# Substitutions in a minibinder against a Brassica pentatricopeptide repeat protein

## The starting design

The starting design is a 70-residue minibinder, two helices joined by a loop, set against a pentatricopeptide repeat-containing protein from Brassica. All structures and outcomes here come from computation, not experiment.

Target sequence: MERKGMKPTSSTFGLMISGFYREDNKEDVLAMMKGRGISVGVSTHNIRIQSLCKRKMSVEAKALLDGMKPNAVTYGHLIHGFCNEGEFDEAKKLFKSMSMQKNWVPSFGIMKSLVNGLAKDSKVEEAKELITQVKEKFTRNVDLWNEVETALPQ

Starting binder: MSKEERIEEINRMVTEGLRAFAALFDEVDEIVESIDGEDTFEIATRLQDAIVKGMIEFLRVMAKLMEEVQ

Predicted structure:
């Protein structure tokens, strides 16, 4: 009589947990949740996106948008990831996409990375345009944005 | 309680615990939709990281219990 495959045992289960502990890989937790029929929301998808971006796989992370309803955190991870990979045009496209969203405020640090990256990519006017857009939408950090703008190459 | 029954109980506890963590992630989603500020990304990311750390510790405890049954 054939038994169904082994239930998750301590040996198999322990190996999965040991992998999380040693590799800082959050995707195995999400796979466990799905394997047990547990619904996942935007936050759990964002964990996967964050993990891919940390591994310099932001293109793969962006592809996950097709299967989810993104929020401000989703776009923040992607913009940050593309900036870390030097893909500033992709990050700018994502900023444009999310700037149409209600109730989203860009992180100063992420947007500063994008602005400085565009400037280094010989797109100083695009960088200045982004600073203008952020300053028009929000009055916080105006002094910080003025400082960033002053430091841009001419 | 048989070895098989104890294994099934531990797996049920894991599923129930993971459902509780999923509910916490749903709360983070609601917080992100309800706040309008520069801090949204940082707050949500910190909450997500804290929840994940709790899940990993919970799963370590469950793995230890499973080892004791095996």

Both binder helices lie along the target. Binder V14, L18, M55, L59 and M62 cover a greasy patch formed by target F13, I17, V29, M32 and M33. Midway along, binder F25 rests against target S43, T44 and I47, and binder D29 hydrogen-bonds to target V42 and S43. Just past the loop, binder F41 meets target V73, G76, H77 and I110.

Each mutant is built on the baseline, the best design so far. Substituted positions always belong to the binder.

## Mutant 1: V to A at position 14, R to Y at 19, E to R at 38, A to R at 63

With the starting design as the baseline, these substitutions lower predicted affinity. Binder E38 hydrogen-bonded to target N141, whereas R38 brings a positive charge near target R140, probably causing repulsion. The shorter A14 also loses touch with target R36. The baseline stands.

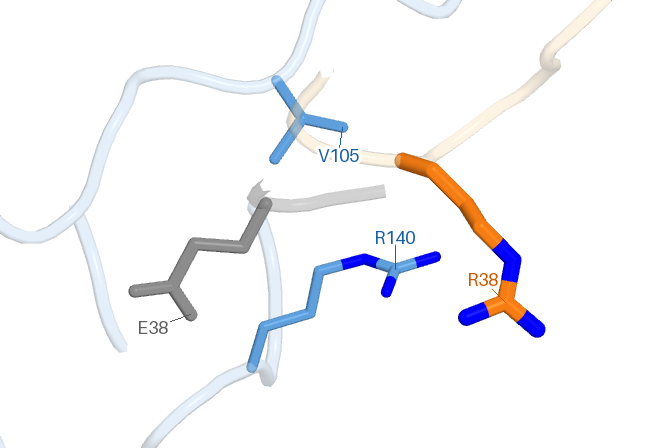
E to R at position 38 near target V105 and R140, with the old binder laid onto the new pose (old side chain gray, new orange, target blue). Throughout, dashed lines are the polar contacts of just the one model drawn; the text goes by what most predictions agree on, which may be fewer bonds.

## Mutant 2: D to P at position 36, F to Y at 41, D to N at 49, K to N at 53

The binder's modelled hold on the target tightens. Binder Y41 keeps the old ring's contacts, reaches target S107 and adds a hydrogen bond to target H77. A hydroxyl plausibly suits this partly polar pocket, though its contribution is not isolated. P36, N49 and N53 make little contact here. All four are carried forward.

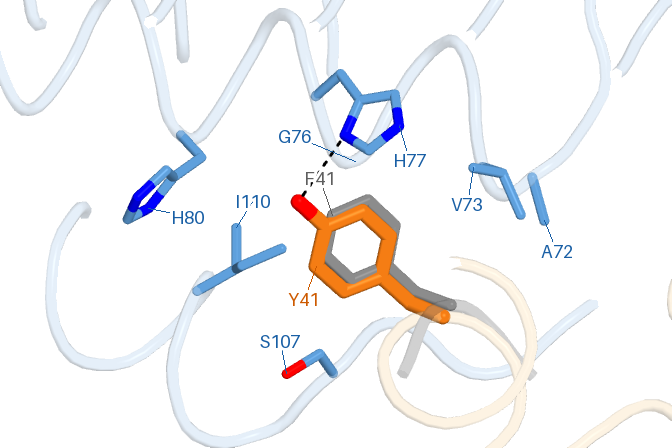
F to Y at position 41, among target V73, G76, H77, S107 and I110.

## Mutant 3: N to Q at position 11, D to N at 29, L to I at 59, E to D at 67

Introduced together, these substitutions impair predicted binding and are dropped. Binder D29 hydrogen-bonded to the backbone of target V42 and S43 and to the serine side chain; N29 only grazes the site. A carboxylate accepts hydrogen bonds at both oxygens, so the amide may be a poor replacement. Binder I59 gains target I17 and F20 without rescuing the set.

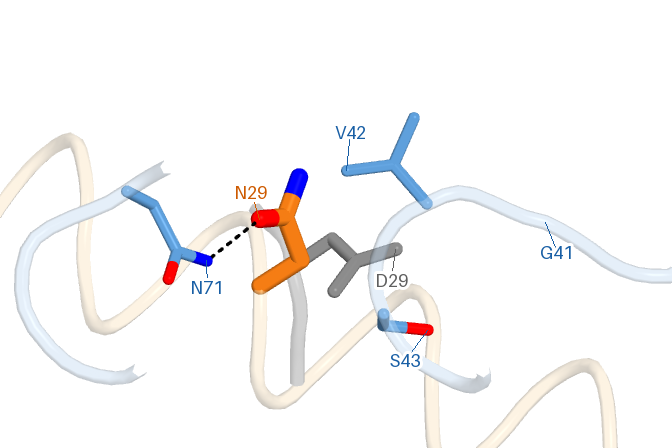
D to N at position 29, beside target G41, V42, S43 and N71.

## Mutant 4: A to V at position 22, G to E at 37, R to I at 60

Predicted affinity falls far below the baseline, which stays. Binder I60 loses the arginine's hydrogen bond to target Y21. Yet V22 sits more fully against target M33 and I38, and E37 gains a salt bridge to target R140, so the contacts do not explain a loss this large.

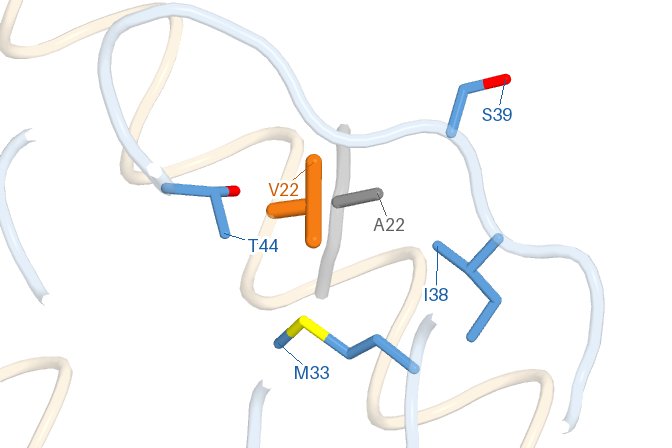
A to V at position 22, near target M33, I38, S39 and T44.

## Mutant 5: D to H at position 29, Y to W at 41, V to Y at 52, L to R at 59

The predicted hold loosens drastically, and the set is discarded. The complex cannot be modelled reliably, leaving no new contacts to read. The mutant removes the binder's D29 carboxylate, enlarges two interface residues and puts a charge where L59 met target M32; any of these could be responsible.

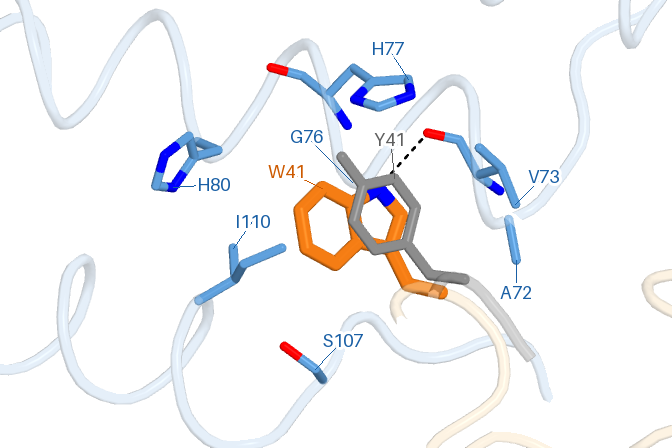
Y to W at position 41, with target V73, G76, H77 and I110.

## Mutant 6: N to D at position 11, Q to E at 48, M to A at 55, Q to N at 70

In this binder, the substitutions improve predicted binding. Binder D11 adds a salt bridge to target R36 while keeping the backbone hydrogen bond. E48 retains the glutamine's bond to target S43 and adds one to target N46, and N70 bonds to target S10. A55 still reaches target V29. Better polar pairing probably helps, and this mutant becomes the baseline.

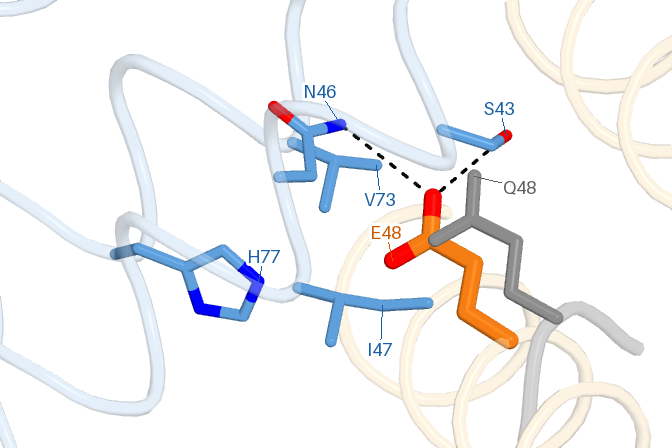
Q to E at position 48, among target S43, N46, I47 and H77.

## Mutant 7: R to Y at position 19, A to H at 22, I to T at 56, A to Y at 63

Against the new baseline, predicted affinity drops steeply. Binder I56 lay against target N25 and K26, while the smaller, polar T56 only brushes target V29. H22 gains a bond to the backbone of target S39, but binder E48 loses its bond to target S43. Bulk at position 22 may shift the fit. Nothing is kept.

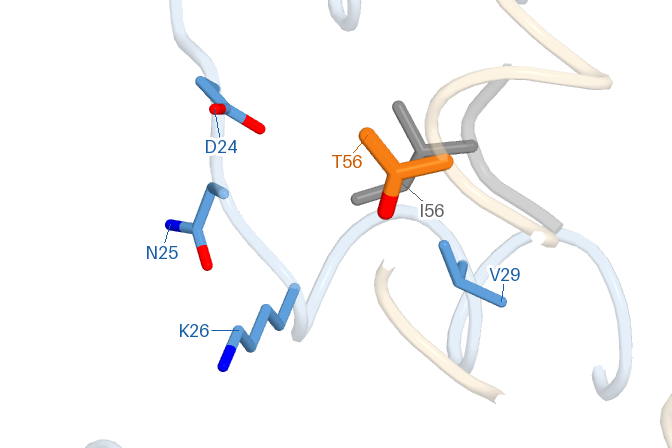
I to T at position 56, near target D24, N25, K26 and V29.

## Mutant 8: D to T at position 29, E to N at 33, R to A at 60

The computed hold loosens, so the baseline remains. Binder T29 still hydrogen-bonds to target S43 but loses the aspartate's bonds to the target backbone, suggesting that a hydroxyl cannot do the carboxylate's whole job. Positions 33 and 60 make little contact before or after.

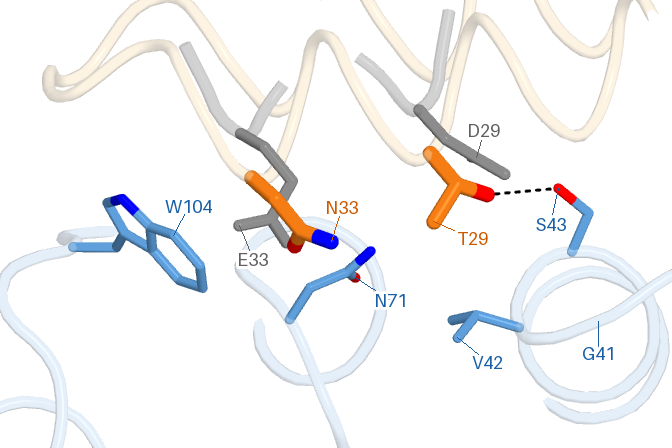
D to T at position 29 and E to N at 33, near target V42, S43, N71 and W104.

## Mutant 9: T to I at position 40, V to A at 52, I to V at 56

Together these substitutions improve predicted binding and are adopted. Binder A52 still meets target K26 and I47, though no longer V29, and V56 keeps target N25 and K26. I40 only skims target V73. Smaller side chains may let the helix settle differently: binder G37 now makes backbone hydrogen bonds with target N103 and R140, while binder E38 gives up target N141.

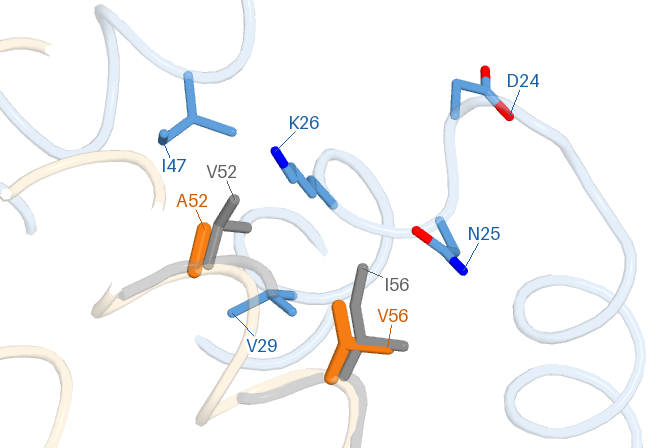
I to V at position 56 and V to A at 52, facing target N25, K26, V29 and I47.

## Mutant 10: A to I at position 22, D to Y at 26, E to M at 38, E to V at 48

Relative to the updated baseline, predicted affinity is much lower. Binder E48 hydrogen-bonded to target N46, Q50 and H77; V48 merely leans on target I47. M38 forfeits the salt bridge to target R140. These lost polar partners probably outweigh the new bonds from Y26 to the backbone of target S39 and V40. The set is dropped.

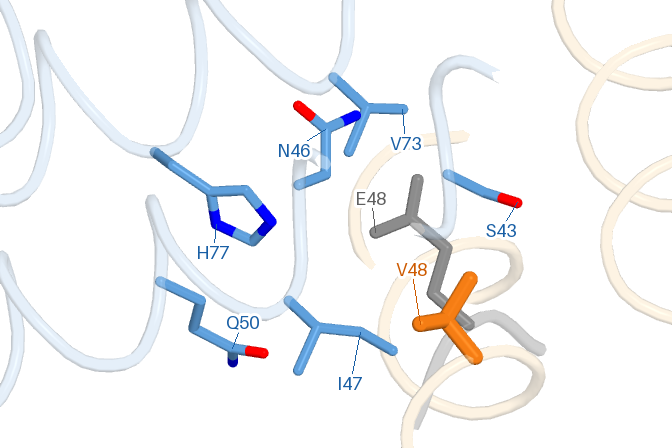
E to V at position 48, among target N46, I47, Q50 and H77.

## Mutant 11: V to A at position 32, D to H at 39, Y to E at 41

The modelled hold weakens, and the baseline is retained. Binder E41 hydrogen-bonds to target S107 but leaves target V73, H77 and I110, which the flat ring presumably covers better. A32 withdraws from target V73, and H39 trades target S107 and F108 for R140.

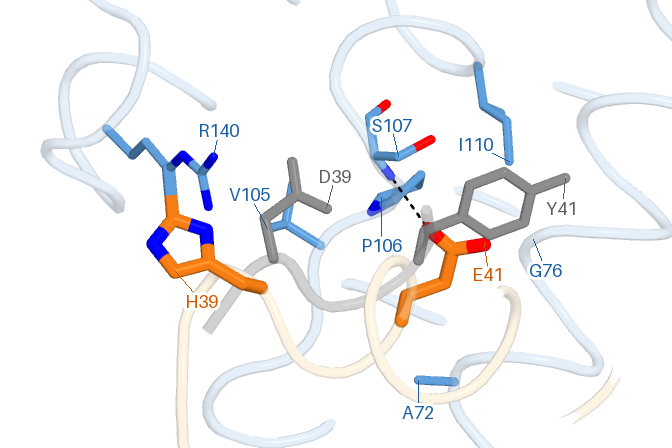
Y to E at position 41 and D to H at 39, near target P106, S107, I110 and R140.

## Mutant 12: A to I at position 22, Y to T at 41, V to A at 56, E to R at 67

These substitutions severely impair predicted binding and are set aside. No dependable binding arrangement emerges. Losing the binder's Y41 ring from target V73, G76 and H77 is a plausible cause, but it cannot be separated from the other changes.

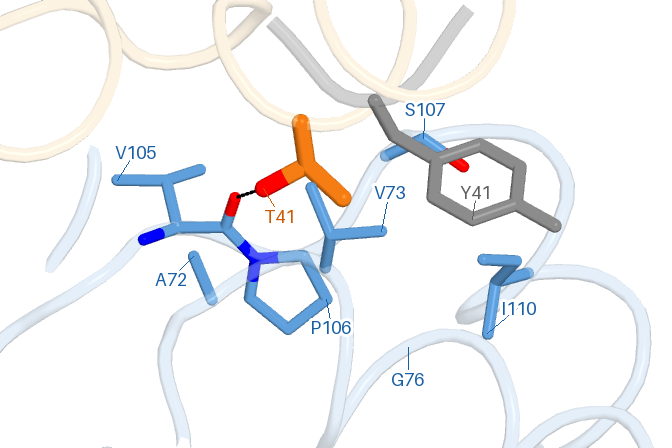
Y to T at position 41, with target V73, G76, S107 and I110.

## Mutant 13: G to S at position 37, D to N at 39, R to E at 60, A to E at 63

Predicted affinity falls below the baseline, which stands. Binder S37 lacks the glycine's backbone bonds, and N39 lets go of target S107 and F108. E60 and E63 lose target F20 and I17 respectively, nonpolar residues that are likely poor partners for carboxylates.

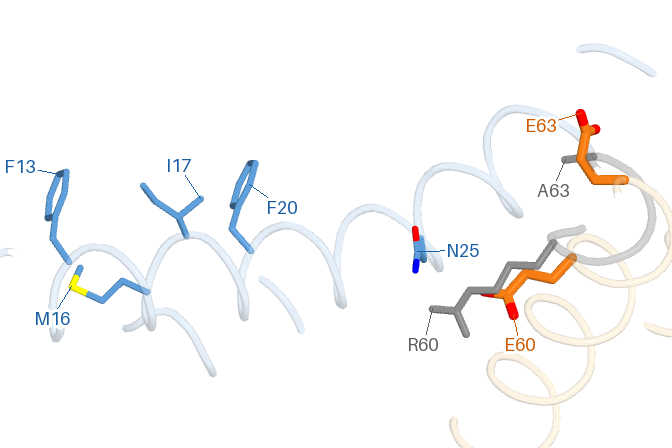
A to E at position 63 and R to E at 60, opposite target F13, I17, F20 and N25.

## Mutant 14: I to V at position 10, F to W at 25, D to N at 39, A to Q at 52

The predicted hold loosens greatly, and nothing is carried forward. Binder W25 keeps the phenylalanine's neighbors and adds target L30, while Q52 keeps target K26 and I47. Their bulk may displace the binder, since its loop loses target N103. N39 again loses target S107 and F108.

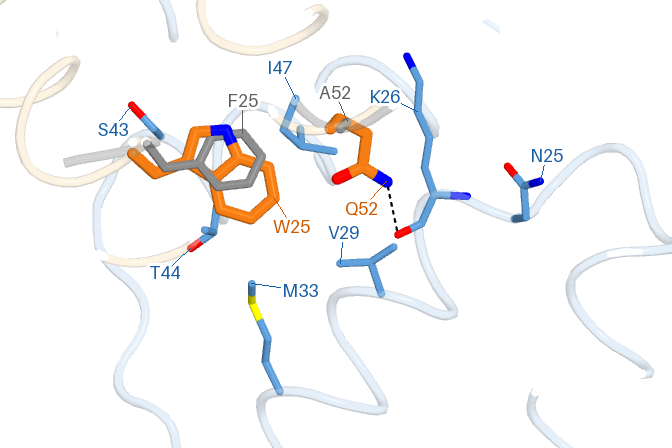
F to W at position 25 and A to Q at 52, near target K26, M33, T44 and I47.

## Mutant 15: P to Y at position 36, L to M at 59, E to D at 67

In this binder, the set impairs predicted binding and is dropped. Binder M59 adds target F20 to the leucine's contacts, and Y36 keeps target N103. The shorter D67 no longer reaches target I17, and binder E48 and N53 lose hydrogen bonds to target Q50 and K26 respectively. No single cause stands out.

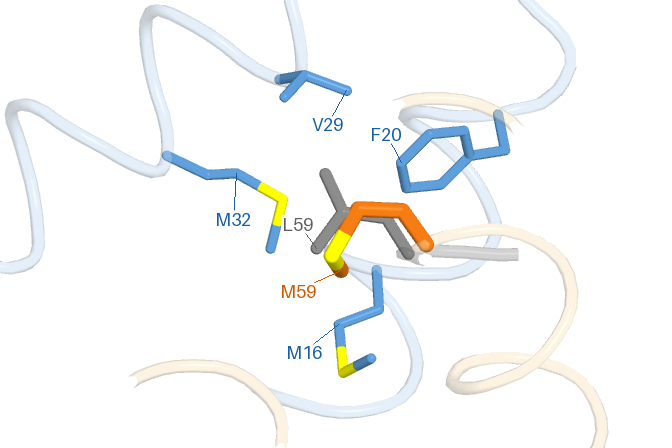
L to M at position 59, among target M16, F20, V29 and M32.

## Mutant 16: T to Q at position 15, F to Y at 25, V to L at 32, E to M at 48

Predicted affinity ends up far below the baseline, which is kept. Binder M48 touches target V73 but cannot make the glutamate's hydrogen bonds. Y25 retains only target S43, losing M33, T44 and I47, perhaps because its hydroxyl fits poorly there. L32, though larger, makes less contact with target N71 and V73.

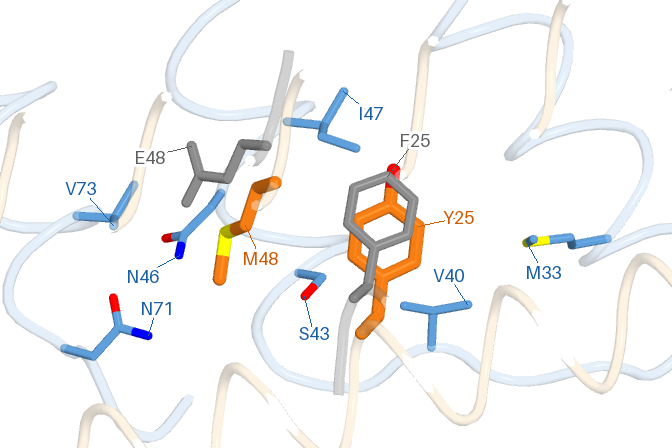
E to M at position 48 and F to Y at 25, near target M33, S43, N46 and V73.

## Mutant 17: A to G at position 22, D to N at 29, E to R at 38, A to L at 52

The computed hold slackens, leaving the baseline in place. Binder N29 again loses the aspartate's hydrogen bonds, and R38 loses the salt bridge to target R140; both suggest that these sites prefer acids. G22 only grazes target M33, while L52 adds target V29.

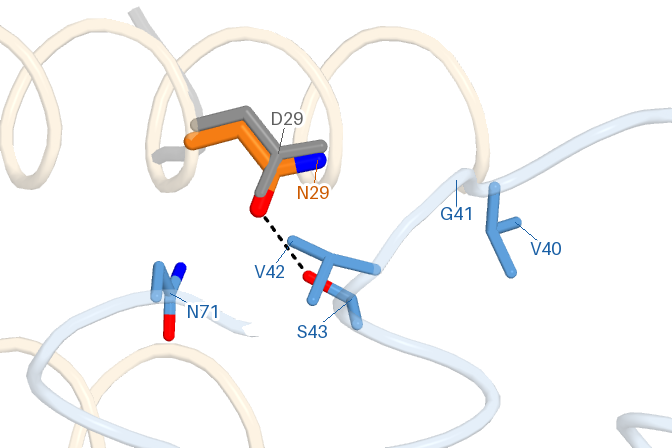
D to N at position 29, beside target V40, V42, S43 and N71.

## Mutant 18: E to G at position 8, F to S at 25, V to L at 56

These substitutions impair predicted binding and are not kept. Binder S25 hydrogen-bonds to target S43 and T44 but abandons M33 and I47, so polar bonds appear not to replace the ring's hydrophobic contact. L56 trades target N25 for F20 and V29, and position 8 has no lasting contact either way.

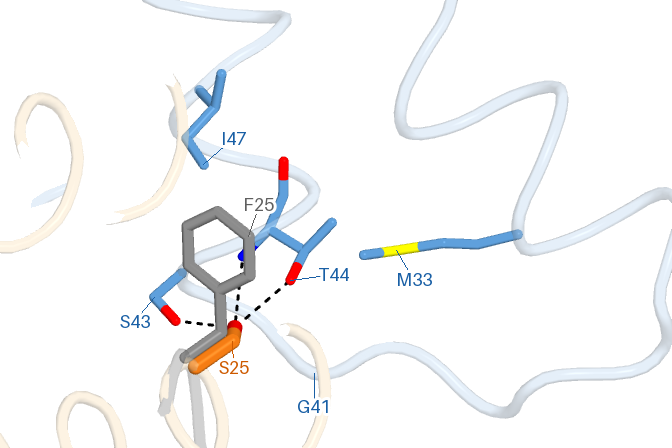
F to S at position 25, among target M33, S43, T44 and I47.

## The resulting design

The best design is mutant 9, which also carries the substitutions of mutants 2 and 6. It is predicted to bind far better than the start, with a confidently modelled interface.

Final binder: MSKEERIEEIDRMVTEGLRAFAALFDEVDEIVESIPGEDIYEIATRLENAIANGAVEFLRVMAKLMEEVN

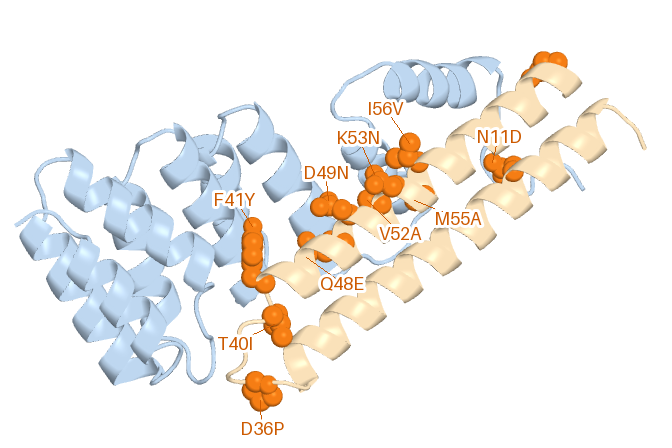
The whole final complex, with the target pale blue, the binder pale orange and side chains that differ from the start as orange spheres.

## What this target wants from a binder

Substitutions always came in groups, so these preferences are inferences. The predictions favor acids at binder position 29 for target V42 and S43, at 48 for target N46, Q50 and H77, and at 11 for target R36. In the binder's loop they favor G37, E38 and D39, facing target N103, R140 and S107 respectively.

They also favor two binder rings: F25 against target M33 and I47, and Y41 against target V73 and H77. Binder V14, L18 and L59 cover the greasy patch throughout the successive baselines, and compact nonpolar residues suit the close approaches: alanine at 22, 52, 55 and 63, and valine at 32 and 56.

The predictions disfavor removing the binder's carboxylates at 29 and 48, placing arginine at 38, replacing either ring, and adding bulk at 22 or 52. Extra contacts alone are a poor guide, as several mutants gain them and still fall in predicted affinity.